The target is peptidyl-tRNA hydrolase from Daphnia, or possibly one domain of it, an enzyme that frees tRNA from unfinished peptides. The site comprises two helical stretches and nearby loops, with both hydrophobic and basic side chains.

Target sequence: MEWPCFNFAFGGFAFGFVVGFITPKLKSVIYNRVLVHLNQPTKMVVVVRNNLGMGKGKIASQCAHAAVECYKTGLKTDHKIVKIWLASGQPKVVVKVDTEEELLSIAAISTKKGLINCLIKDAGKTQLEPYTTTVLGIGPGKKQDIDLVTGHLKLL

Starting minibinder, 68 residues: QRPMTMSEREQAIDNLERMKAEGSNEEKIAYLREVAASGIDDDDAASIVYHAVRDMDDPEEFLERVLA

Predicted starting complex, target first:
């Protein structure tokens, strides 16, 4: 036995001492890493209407809005997938389409497949018309399922 | 914290396999807690815990018991 056994229960702890205490922080880290390994990869995708002439700050704020709304929806509808996604570092991908029609089509497909999705509309306090649909958030969800809907789209 | 050696890892896996055949879940929980608290790196601790729970009927439930 390469790990020494110091008169501790059958098969003993090889480091020669017993530490019977796990800190809350260490517990959380181990839990999250094991949880991620037990489950399939997850992600969130945000689809941006690239034809609106939005500046970088506006795009960033609308994507953030989509992420928050999808998270809130996920907490109500699929708490487990949200927990796994959080534990894996909340992976997100931002992609683009050119038209509202493409965006709405992807939203409809996402809904039909049972994926969490949220359309974001601008309040009209910018260069855009009031209630312009700007982005679509999809997920969190299984990477494989989301890729079937969005895998053909170009990165922003 | 310190990295787990390959010999230490092999022994931990051997101990877990013996406990699977002979031991109780309570013995397995106690052992995993000792490994997790031993001062080894988080990645190594998580790897050992994963090996112990991945083949169980309800791995997440048992994981929660280990870390309770």
């Amino acid at each position: 036995m390469e790990w020494p056994c110091f008169n501790f229960a059958f098969g003993g702890f090889a480091f020669g001492f017993v530490v019977g205490f796990i800190t809350p922080k260490l517990k959380s880290v181990i839990y999250n890493r094991v949880l991620v390994h037990l489950n399939q990869p997850t992600k969130m995708v945000v689809v941006v209407r690239n034809n609106l002439g939005m500046g970088k700050g506006k795009i960033a704020s609308q994507c953030a809005h989509a992420a928050v709304e999808c998270y809130k929806t996920g907490l109500k509808t699929d708490h487990k997938i949200v927990k796994i996604w959080l534990a894996s570092g909340q992976p997100k991908v931002v992609v683009k389409v050119d038209t509202e029609e493409e965006l709405l089509s992807i939203a409809a497909i996402s809904t039909k497949k049972g994926l969490i999705n949220c359309l974001i509309k601008d309040a009209g306090k910018t260069q855009l018309e009031p209630y312009t649909t700007t982005v679509l958030g999809i997920g969190p969800g299984k990477k494989q399922d989301i890729d079937l809907v969005t895998g053909h789209l170009k990165l922003l | 914290q310190r990295p787990m050696t390959m010999s230490e890892r092999e022994q931990a896996i051997d101990n877990l396999e013996r406990m699977k055949a002979e031991g109780s879940n309570e013995e397995k929980i106690a052992y995993l807690r000792e490994v997790a608290a031993s001062g080894i790196d988080d990645d190594d601790a998580a790897s050992i815990v994963y090996h112990a729970v991945r083949d169980m009927d309800d791995p997440e439930e048992f994981l929660e018991r280990v870390l309770a």

Nothing was assayed: the structures and all effects on binding are a model's predictions. Every substitution below is in the binder.

## Variant 1: Glu60 and Glu64

Changing glutamate 60 to tryptophan and glutamate 64 to valine probably left the binder holding the target less tightly. Both made helix 4 more hydrophobic, but neither the starting design nor this variant could be placed reliably, so contacts offered no explanation. The starting design remained the current lead.

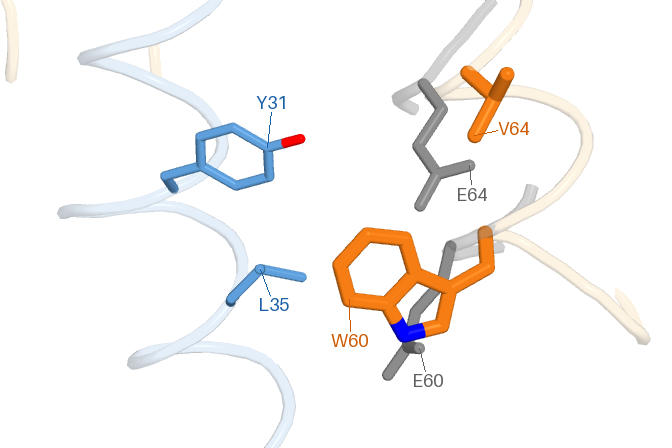
Glutamate 60 to tryptophan and glutamate 64 to valine near target Tyr31 and Leu35, with old side chains gray, new ones orange and target residues blue. Throughout, dashed lines are the polar contacts of just the one model drawn; a bond that most other predictions lack is treated as absent in the text.

## Variant 2: Asp42

Aspartate 42 to proline seemed to favor predicted binding, and was kept. The binder now had a credible pose, with Pro42 against target Leu26. Proline is well suited to the start of a helix, here helix 3, and its nonpolar ring plausibly made a better neighbor for leucine than a carboxylate would.

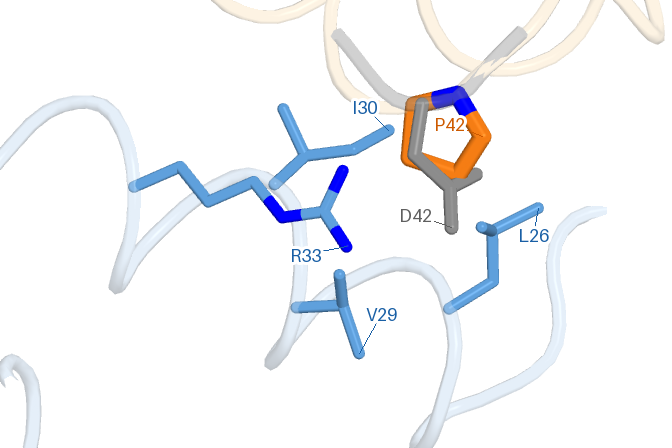
Aspartate 42 to proline, with target Leu26, Val29, Ile30 and Arg33.

## Variant 3: Asp41, Val49, Leu63 and Glu64

The variant with aspartate 41 to methionine, valine 49 to serine, leucine 63 to threonine and glutamate 64 to aspartate behaved in the model as a severely compromised binder, and was dropped. Its pose became uncertain. In the current lead, loop residue Asp41 grazed target Arg33, Val49 touched target Val34, Leu63 lay across target Tyr31, Val34 and Leu35, and Glu64 also met that tyrosine. Putting small polar groups against this hydrophobic patch may have been the cost, though no substitution was isolated.

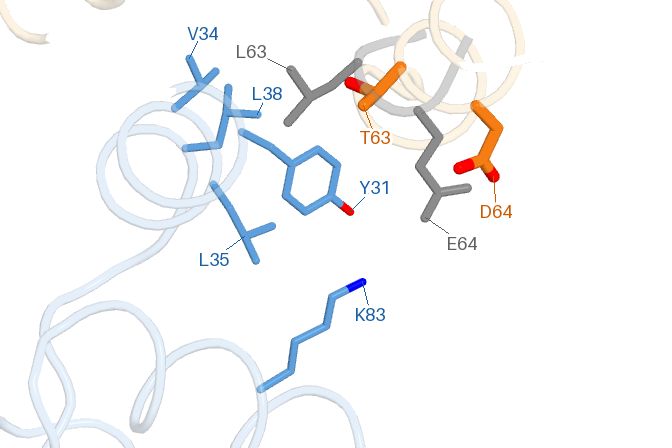
Leucine 63 to threonine and glutamate 64 to aspartate, overlaid on the earlier pose near target Tyr31, Val34 and Leu35.

## Variant 4: Met6

Methionine 6 to glutamate was likely an improvement in predicted binding, and was carried forward. Neither side chain made a persistent target contact from helix 1. Elsewhere, binder Glu64 gained a hydrogen bond to target Tyr31, while binder Met19 left target Phe10. Any benefit appeared indirect, perhaps from added negative charge near a basic site.

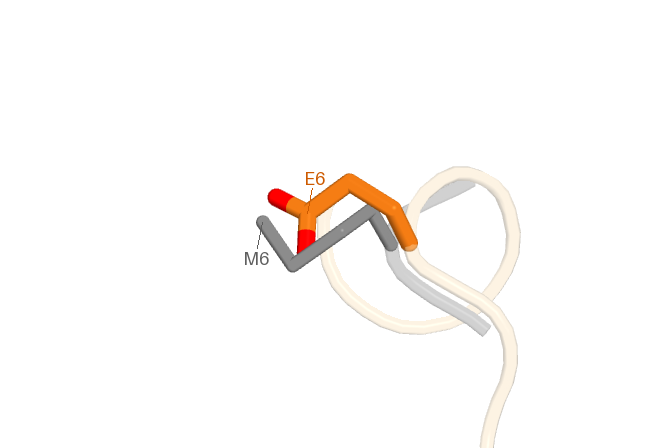
Methionine 6 to glutamate, with no target residue close enough to draw.

## Variant 5: Arg54

The predicted consequence of arginine 54 to lysine was stronger binding, making this the current lead. Both residues only brushed target Leu38 from helix 3, and the charge was unchanged. Binder Pro42 picked up target Val29, but the local contacts did not explain the gain.

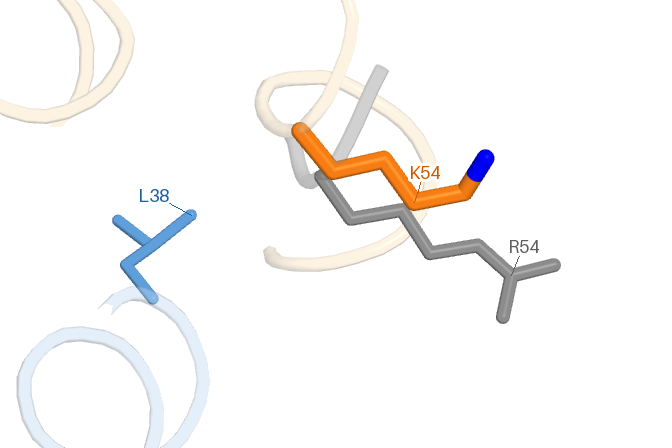
Arginine 54 to lysine, beside target Leu38.

## Variant 6: Glu34 and Leu63

Glutamate 34 to arginine with leucine 63 to asparagine probably loosened binding in the model, and neither was kept. Position 34, in helix 2, traded target Phe15 for Val19. Asn63 still touched target Tyr31 and Val34 and hydrogen-bonded to the tyrosine's backbone, but lost target Leu35. Binder Leu67 gained target Lys27, while Pro42 lost target Val29. An amide may have been poor compensation for leucine's hydrophobic surface, although the charge reversal could also have mattered.

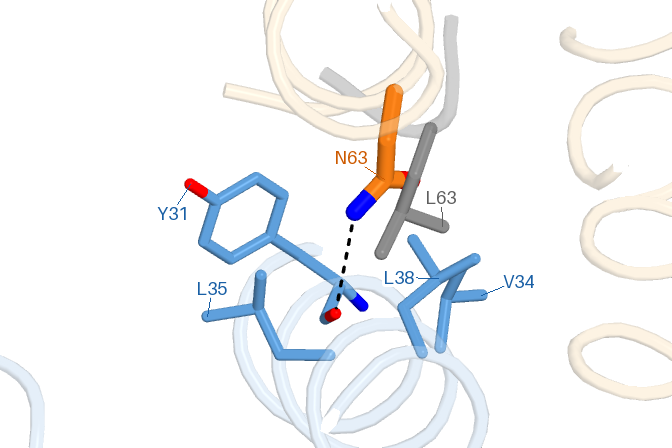
Leucine 63 to asparagine, with target Tyr31, Val34, Leu35 and Leu38.

## Variant 7: Arg9 and Val49

Arginine 9 to phenylalanine with valine 49 to isoleucine seemed unfavorable to predicted binding, and the current lead stood. Phe9 reached target Lys83, where arginine had made no lasting contact, and Ile49 retained target Val34. The binder shifted, however: its Asp43 formed a salt bridge with target Lys80, while its Glu60 lost both a bridge to that lysine and a hydrogen bond to target Asn39. The new contacts apparently did not repay the rearrangement.

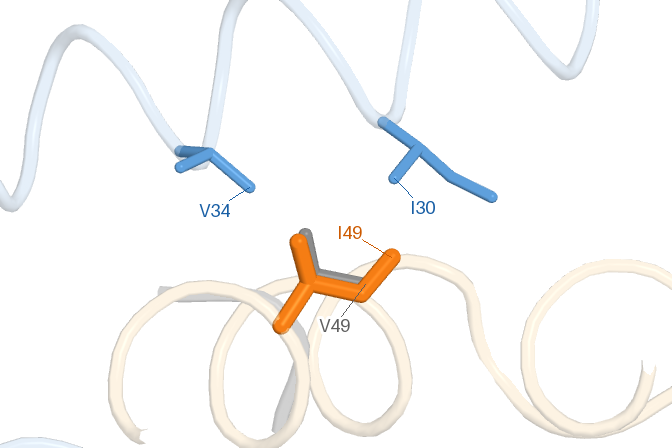
Valine 49 to isoleucine near target Ile30 and Val34, with the old binder overlaid on the new pose.

## Variant 8: His51

The histidine 51 to leucine variant was predicted to be a much poorer binder, and was set aside. Neither residue engaged the target consistently from helix 3, so the added hydrophobic surface found no partner. Binder Leu63 also lost target Leu35, but that hardly explained so large a decline.

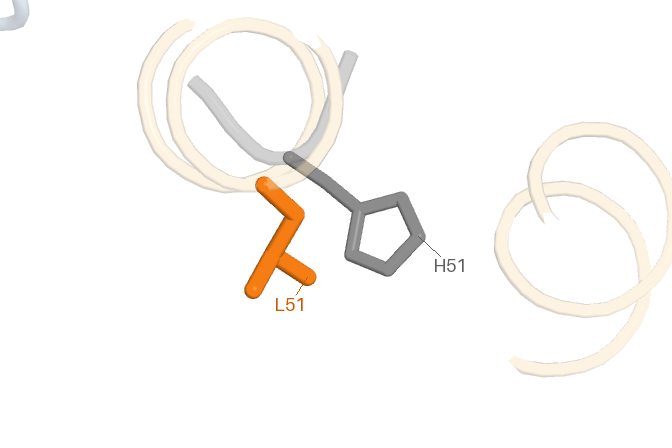
Histidine 51 to leucine, with no target residue within drawing range.

## Variant 9: Tyr31 and Asp41

Binder tyrosine 31 to isoleucine with aspartate 41 to tryptophan was likely a major setback for predicted binding, and was discarded. No reliable pose remained. The tyrosine, in helix 2, had rested on target Ala14 and Phe15, and the aspartate had lain at the edge of target Arg33. Losing the aromatic contact or forcing a bulky ring into the loop could each have contributed.

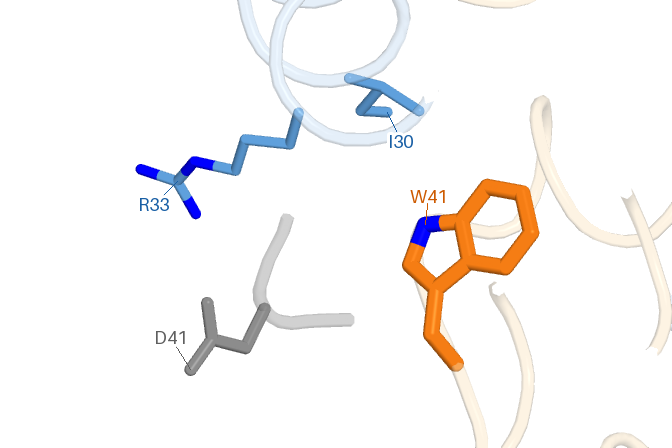
Aspartate 41 to tryptophan, overlaid on the earlier pose near target Ile30 and Arg33.

## Variant 10: Glu26, Asp43, Leu63 and Glu64

Glutamate 26 to serine, aspartate 43 to tyrosine, leucine 63 to isoleucine and glutamate 64 to arginine together greatly weakened predicted binding, and were not kept. The binder could no longer be placed with confidence. Glu26 had made no regular contact, but Asp43 had formed a salt bridge with target Arg33, and Glu64 another with target Lys83. Removing those acids was a plausible cause, though isoleucine might also have fitted Leu63's hydrophobic patch poorly.

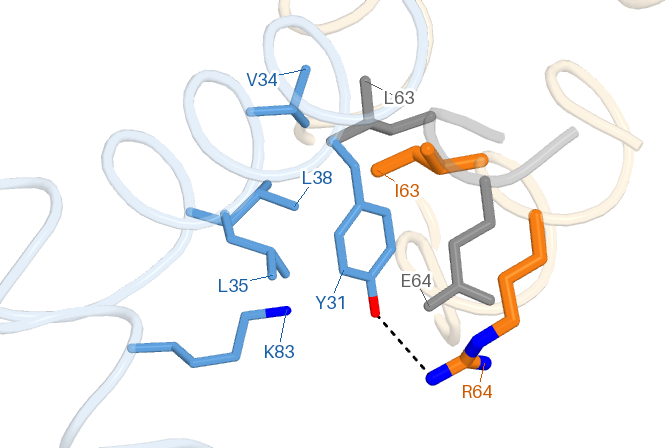
Leucine 63 to isoleucine and glutamate 64 to arginine, near target Tyr31, Val34, Leu35 and Lys83.

## Variant 11: Val49

Valine 49 to isoleucine, on its own, probably left the binder less tightly bound, so valine stayed. Both side chains touched target Val34, but the pose moved. In this background, the extra carbon may have nudged helix 3 aside without finding a new partner.

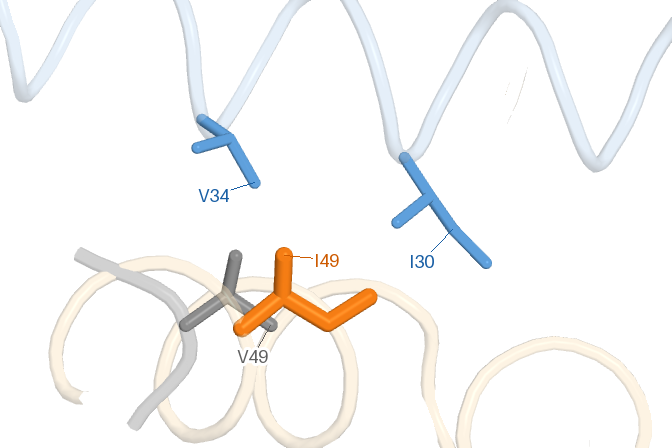
Valine 49 to isoleucine, with target Ile30 and Val34.

## Variant 12: Tyr31

Binder tyrosine 31 to glycine seemed highly unfavorable to predicted binding, and was rejected. Contact with target Ala14 and Phe15 disappeared and the binder moved, its Ala46 gaining target Arg33 and its Pro42 losing target Val29. Together with variant 9, this suggested that the ring mattered in this arrangement, although glycine could also have destabilized helix 2.

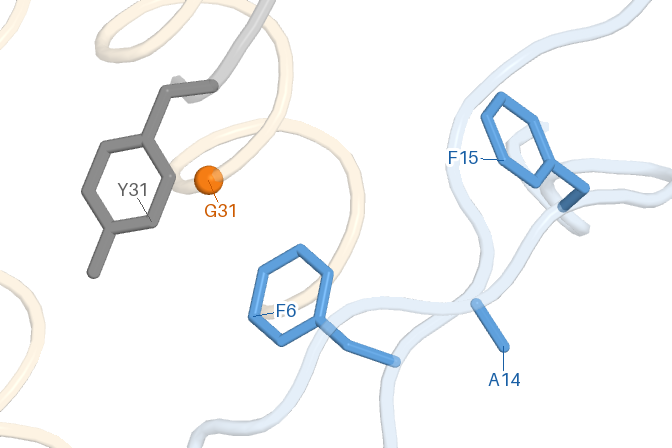
Binder tyrosine 31 to glycine, with target Phe6, Ala14 and Phe15.

## Variant 13: Ser38 and Glu64

The variant with serine 38 to alanine and glutamate 64 to arginine behaved as a far weaker binder in the model, and went no further. Loop position 38 went from skimming target Phe15 to resting on Phe17. Arg64 still touched target Tyr31, but lost glutamate's hydrogen bond to it and the salt bridge to target Lys83. As the pose shifted, binder Ala45 and Val53 left target Ile30 and Leu38, respectively. Repulsion between arginine and lysine would fit both this result and variant 10, though neither isolated it.

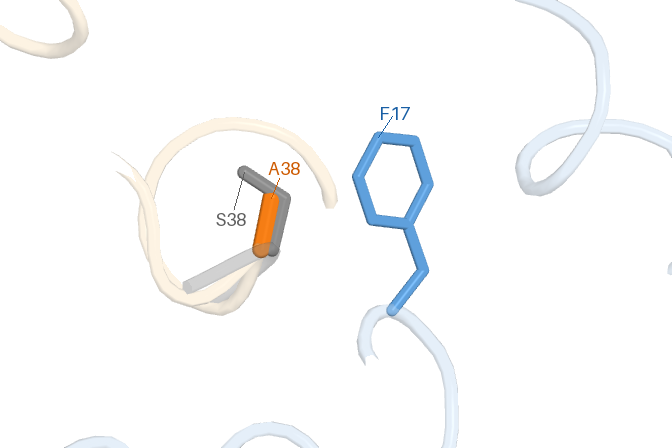
Serine 38 to alanine beside target Phe17, with the old binder overlaid on the new pose.

## Variant 14: Val35

Valine 35 to isoleucine was likely a wash for predicted binding, and was not adopted. This helix 2 position exchanged target Phe15 for Phe17, while binder Pro42 lost target Val29. One hydrophobic contact seemed to serve about as well as the other.

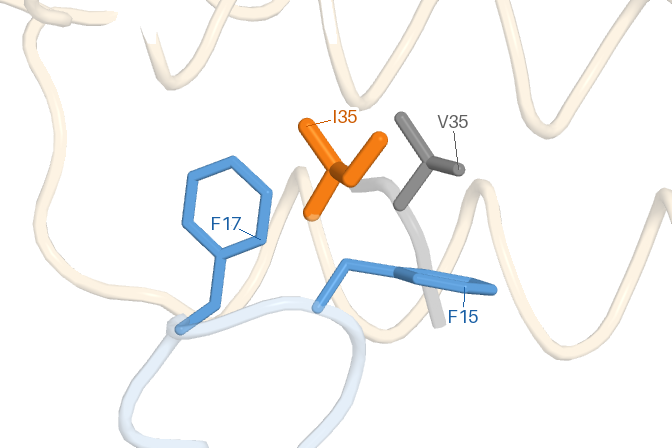
Valine 35 to isoleucine, with target Phe15 and Phe17.

## Variant 15: Glu17

The predicted consequence of glutamate 17 to aspartate was essentially preserved binding, and the current lead was unchanged. Neither acid maintained a target contact from helix 1, so shortening the side chain while keeping its charge presumably disturbed little.

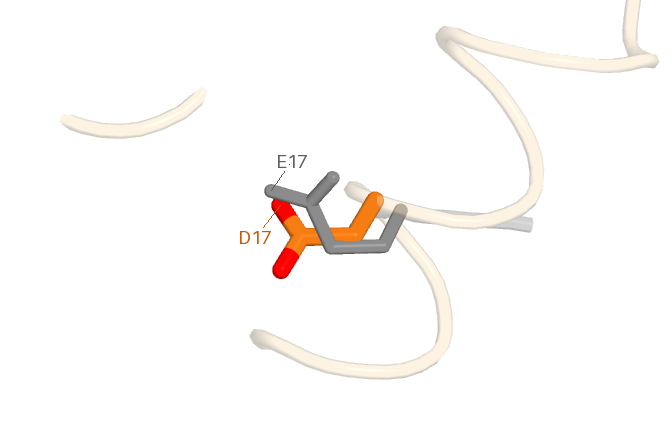
Glutamate 17 to aspartate, overlaid on the new pose, with no target residue near enough to draw.

## Variant 16: Arg9 and His51

Arginine 9 to phenylalanine with histidine 51 to leucine probably tightened binding in the model, and both were carried forward. Neither original residue had held a target contact. Now Phe9 lay against target Lys80, Lys83 and Ile84, and Leu51 against target Ile84 and Ala87. Binder Met4 gained a backbone hydrogen bond to target Lys80, Glu6 met target His79, and Glu10 formed a salt bridge with target Lys83. In exchange, binder Val53 left target Leu38, and Glu60 lost target Asn39 and Lys80.

Leu51 alone had been very costly, and Phe9 had fared poorly alongside Ile49. I inferred that they cooperated, with the ring lying on the lysines' aliphatic stems and helping bring leucine onto a shared hydrophobic surface.

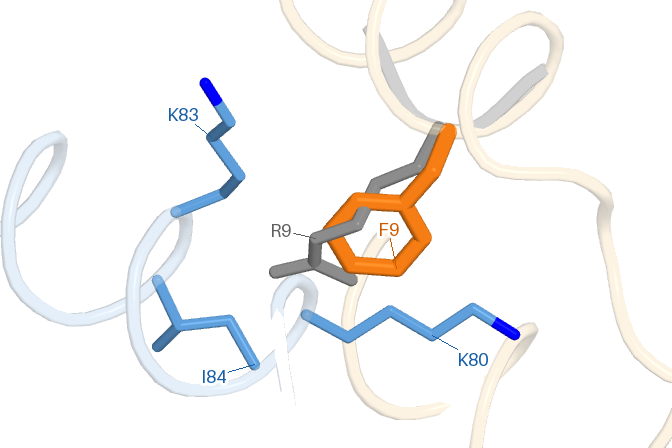
Arginine 9 to phenylalanine against target Lys80, Lys83 and Ile84, with the old binder overlaid on the new pose.

## Variant 17: Gln1, Ile40, Val49 and Met56

Glutamine 1 to glycine, isoleucine 40 to arginine, valine 49 to isoleucine and methionine 56 to glutamine together seemed favorable to predicted binding, giving a new current lead. Among the loop positions, Gly1 gave up a marginal contact with target Leu26, Arg40 just reached target Phe17, and position 56 stayed clear. Ile49 kept target Val34. Binder Ser47 gained a hydrogen bond to target His37 and Val53 recovered target Leu38, while Glu8 left target Phe15. Isoleucine may have fitted better with Phe9 and Leu51 both present, or the other substitutions may have outweighed its earlier cost.

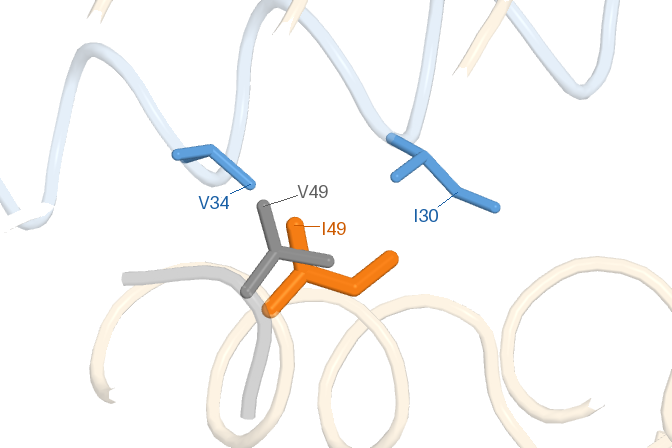
Valine 49 to isoleucine, near target Ile30 and Val34.

## Variant 18: Glu27, Ala46, Ser47 and Ile49

The variant with glutamate 27 to tyrosine, alanine 46 to tryptophan, serine 47 to asparagine and isoleucine 49 to phenylalanine was predicted to bind far less well, and was dropped. Position 27 stayed out of contact. Trp46 extended from target Arg33 to Val34 and His37, Asn47 kept target Ile84 but lost the hydrogen bond to target His37, and Phe49 moved from target Val34 to Ile30. The binder shifted, its Phe9 leaving target Lys83 and its Val53 leaving target Leu38. Despite new contacts elsewhere, this face of helix 3 had probably become too bulky.

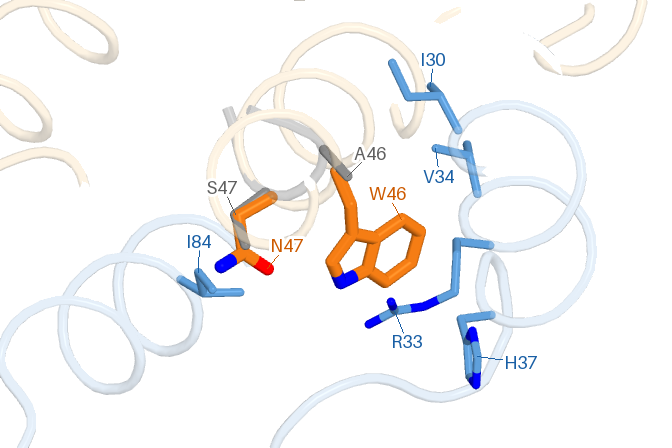
Alanine 46 to tryptophan and serine 47 to asparagine, near target Arg33, Val34, His37 and Ile84.

## Variant 19: Asn15

Asparagine 15 to methionine likely made little difference to predicted binding, and was not kept. Methionine reached from helix 1 to target Phe15, where asparagine had made no stable contact, but this peripheral addition apparently contributed little.

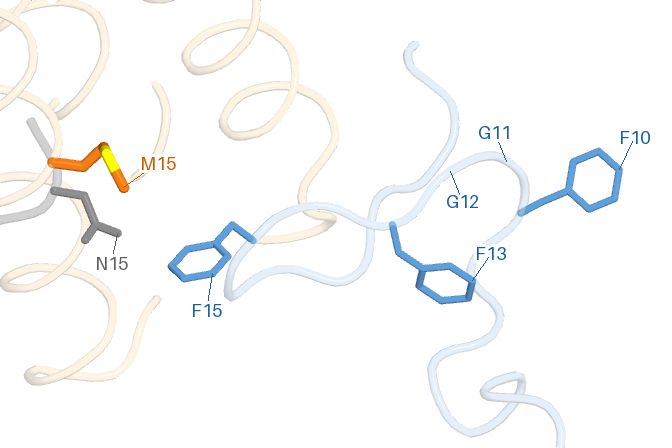
Asparagine 15 to methionine, near target Phe10, Phe13 and Phe15.

## The final design

Variant 17 was the best overall, with a confidently modelled interface and far better predicted binding than the start. It carried Gly1, Glu6, Phe9, Arg40, Pro42, Ile49, Leu51, Lys54 and Gln56.

Final sequence: GRPMTESEFEQAIDNLERMKAEGSNEEKIAYLREVAASGRDPDDAASIIYLAVKDQDDPEEFLERVLA

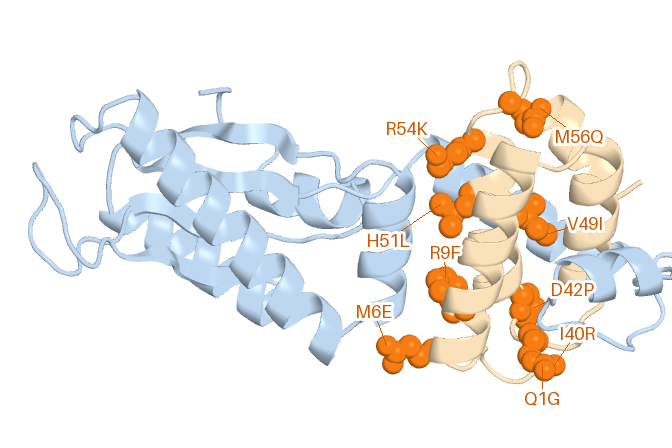
The final complex, with the target pale blue, the binder pale orange and side chains differing from the start as orange spheres.

## What this target wants

The predictions favored hydrophobic coverage of both target helices. On the first, binder Pro42 met target Leu26, Ile49 met target Val34, and Leu63 spanned target Tyr31 and Val34, while binder Val53 and Pro59 covered target Leu38. On the second, binder Phe9 and Leu51 worked as a pair around target Ile84. Binder Tyr50 linked the helices through target His37, Leu38 and Ile84.

Around that core, the model favored acids facing basic residues: binder Asp43 with target Arg33, Asp44 with target Lys80, and Glu10 with target Lys83. Small side chains suited binder positions 46 and 47, where serine hydrogen-bonded to target His37.

The predictions argued against crowding helix 3, introducing Leu51 without Phe9, or removing the ring of binder Tyr31, although that ring was not among the final contacts. Variants that replaced binder Leu63 or Glu64 also fared worse, though always with other substitutions present. Extra contacts alone did not ensure better predicted binding, especially when the binder shifted to make them.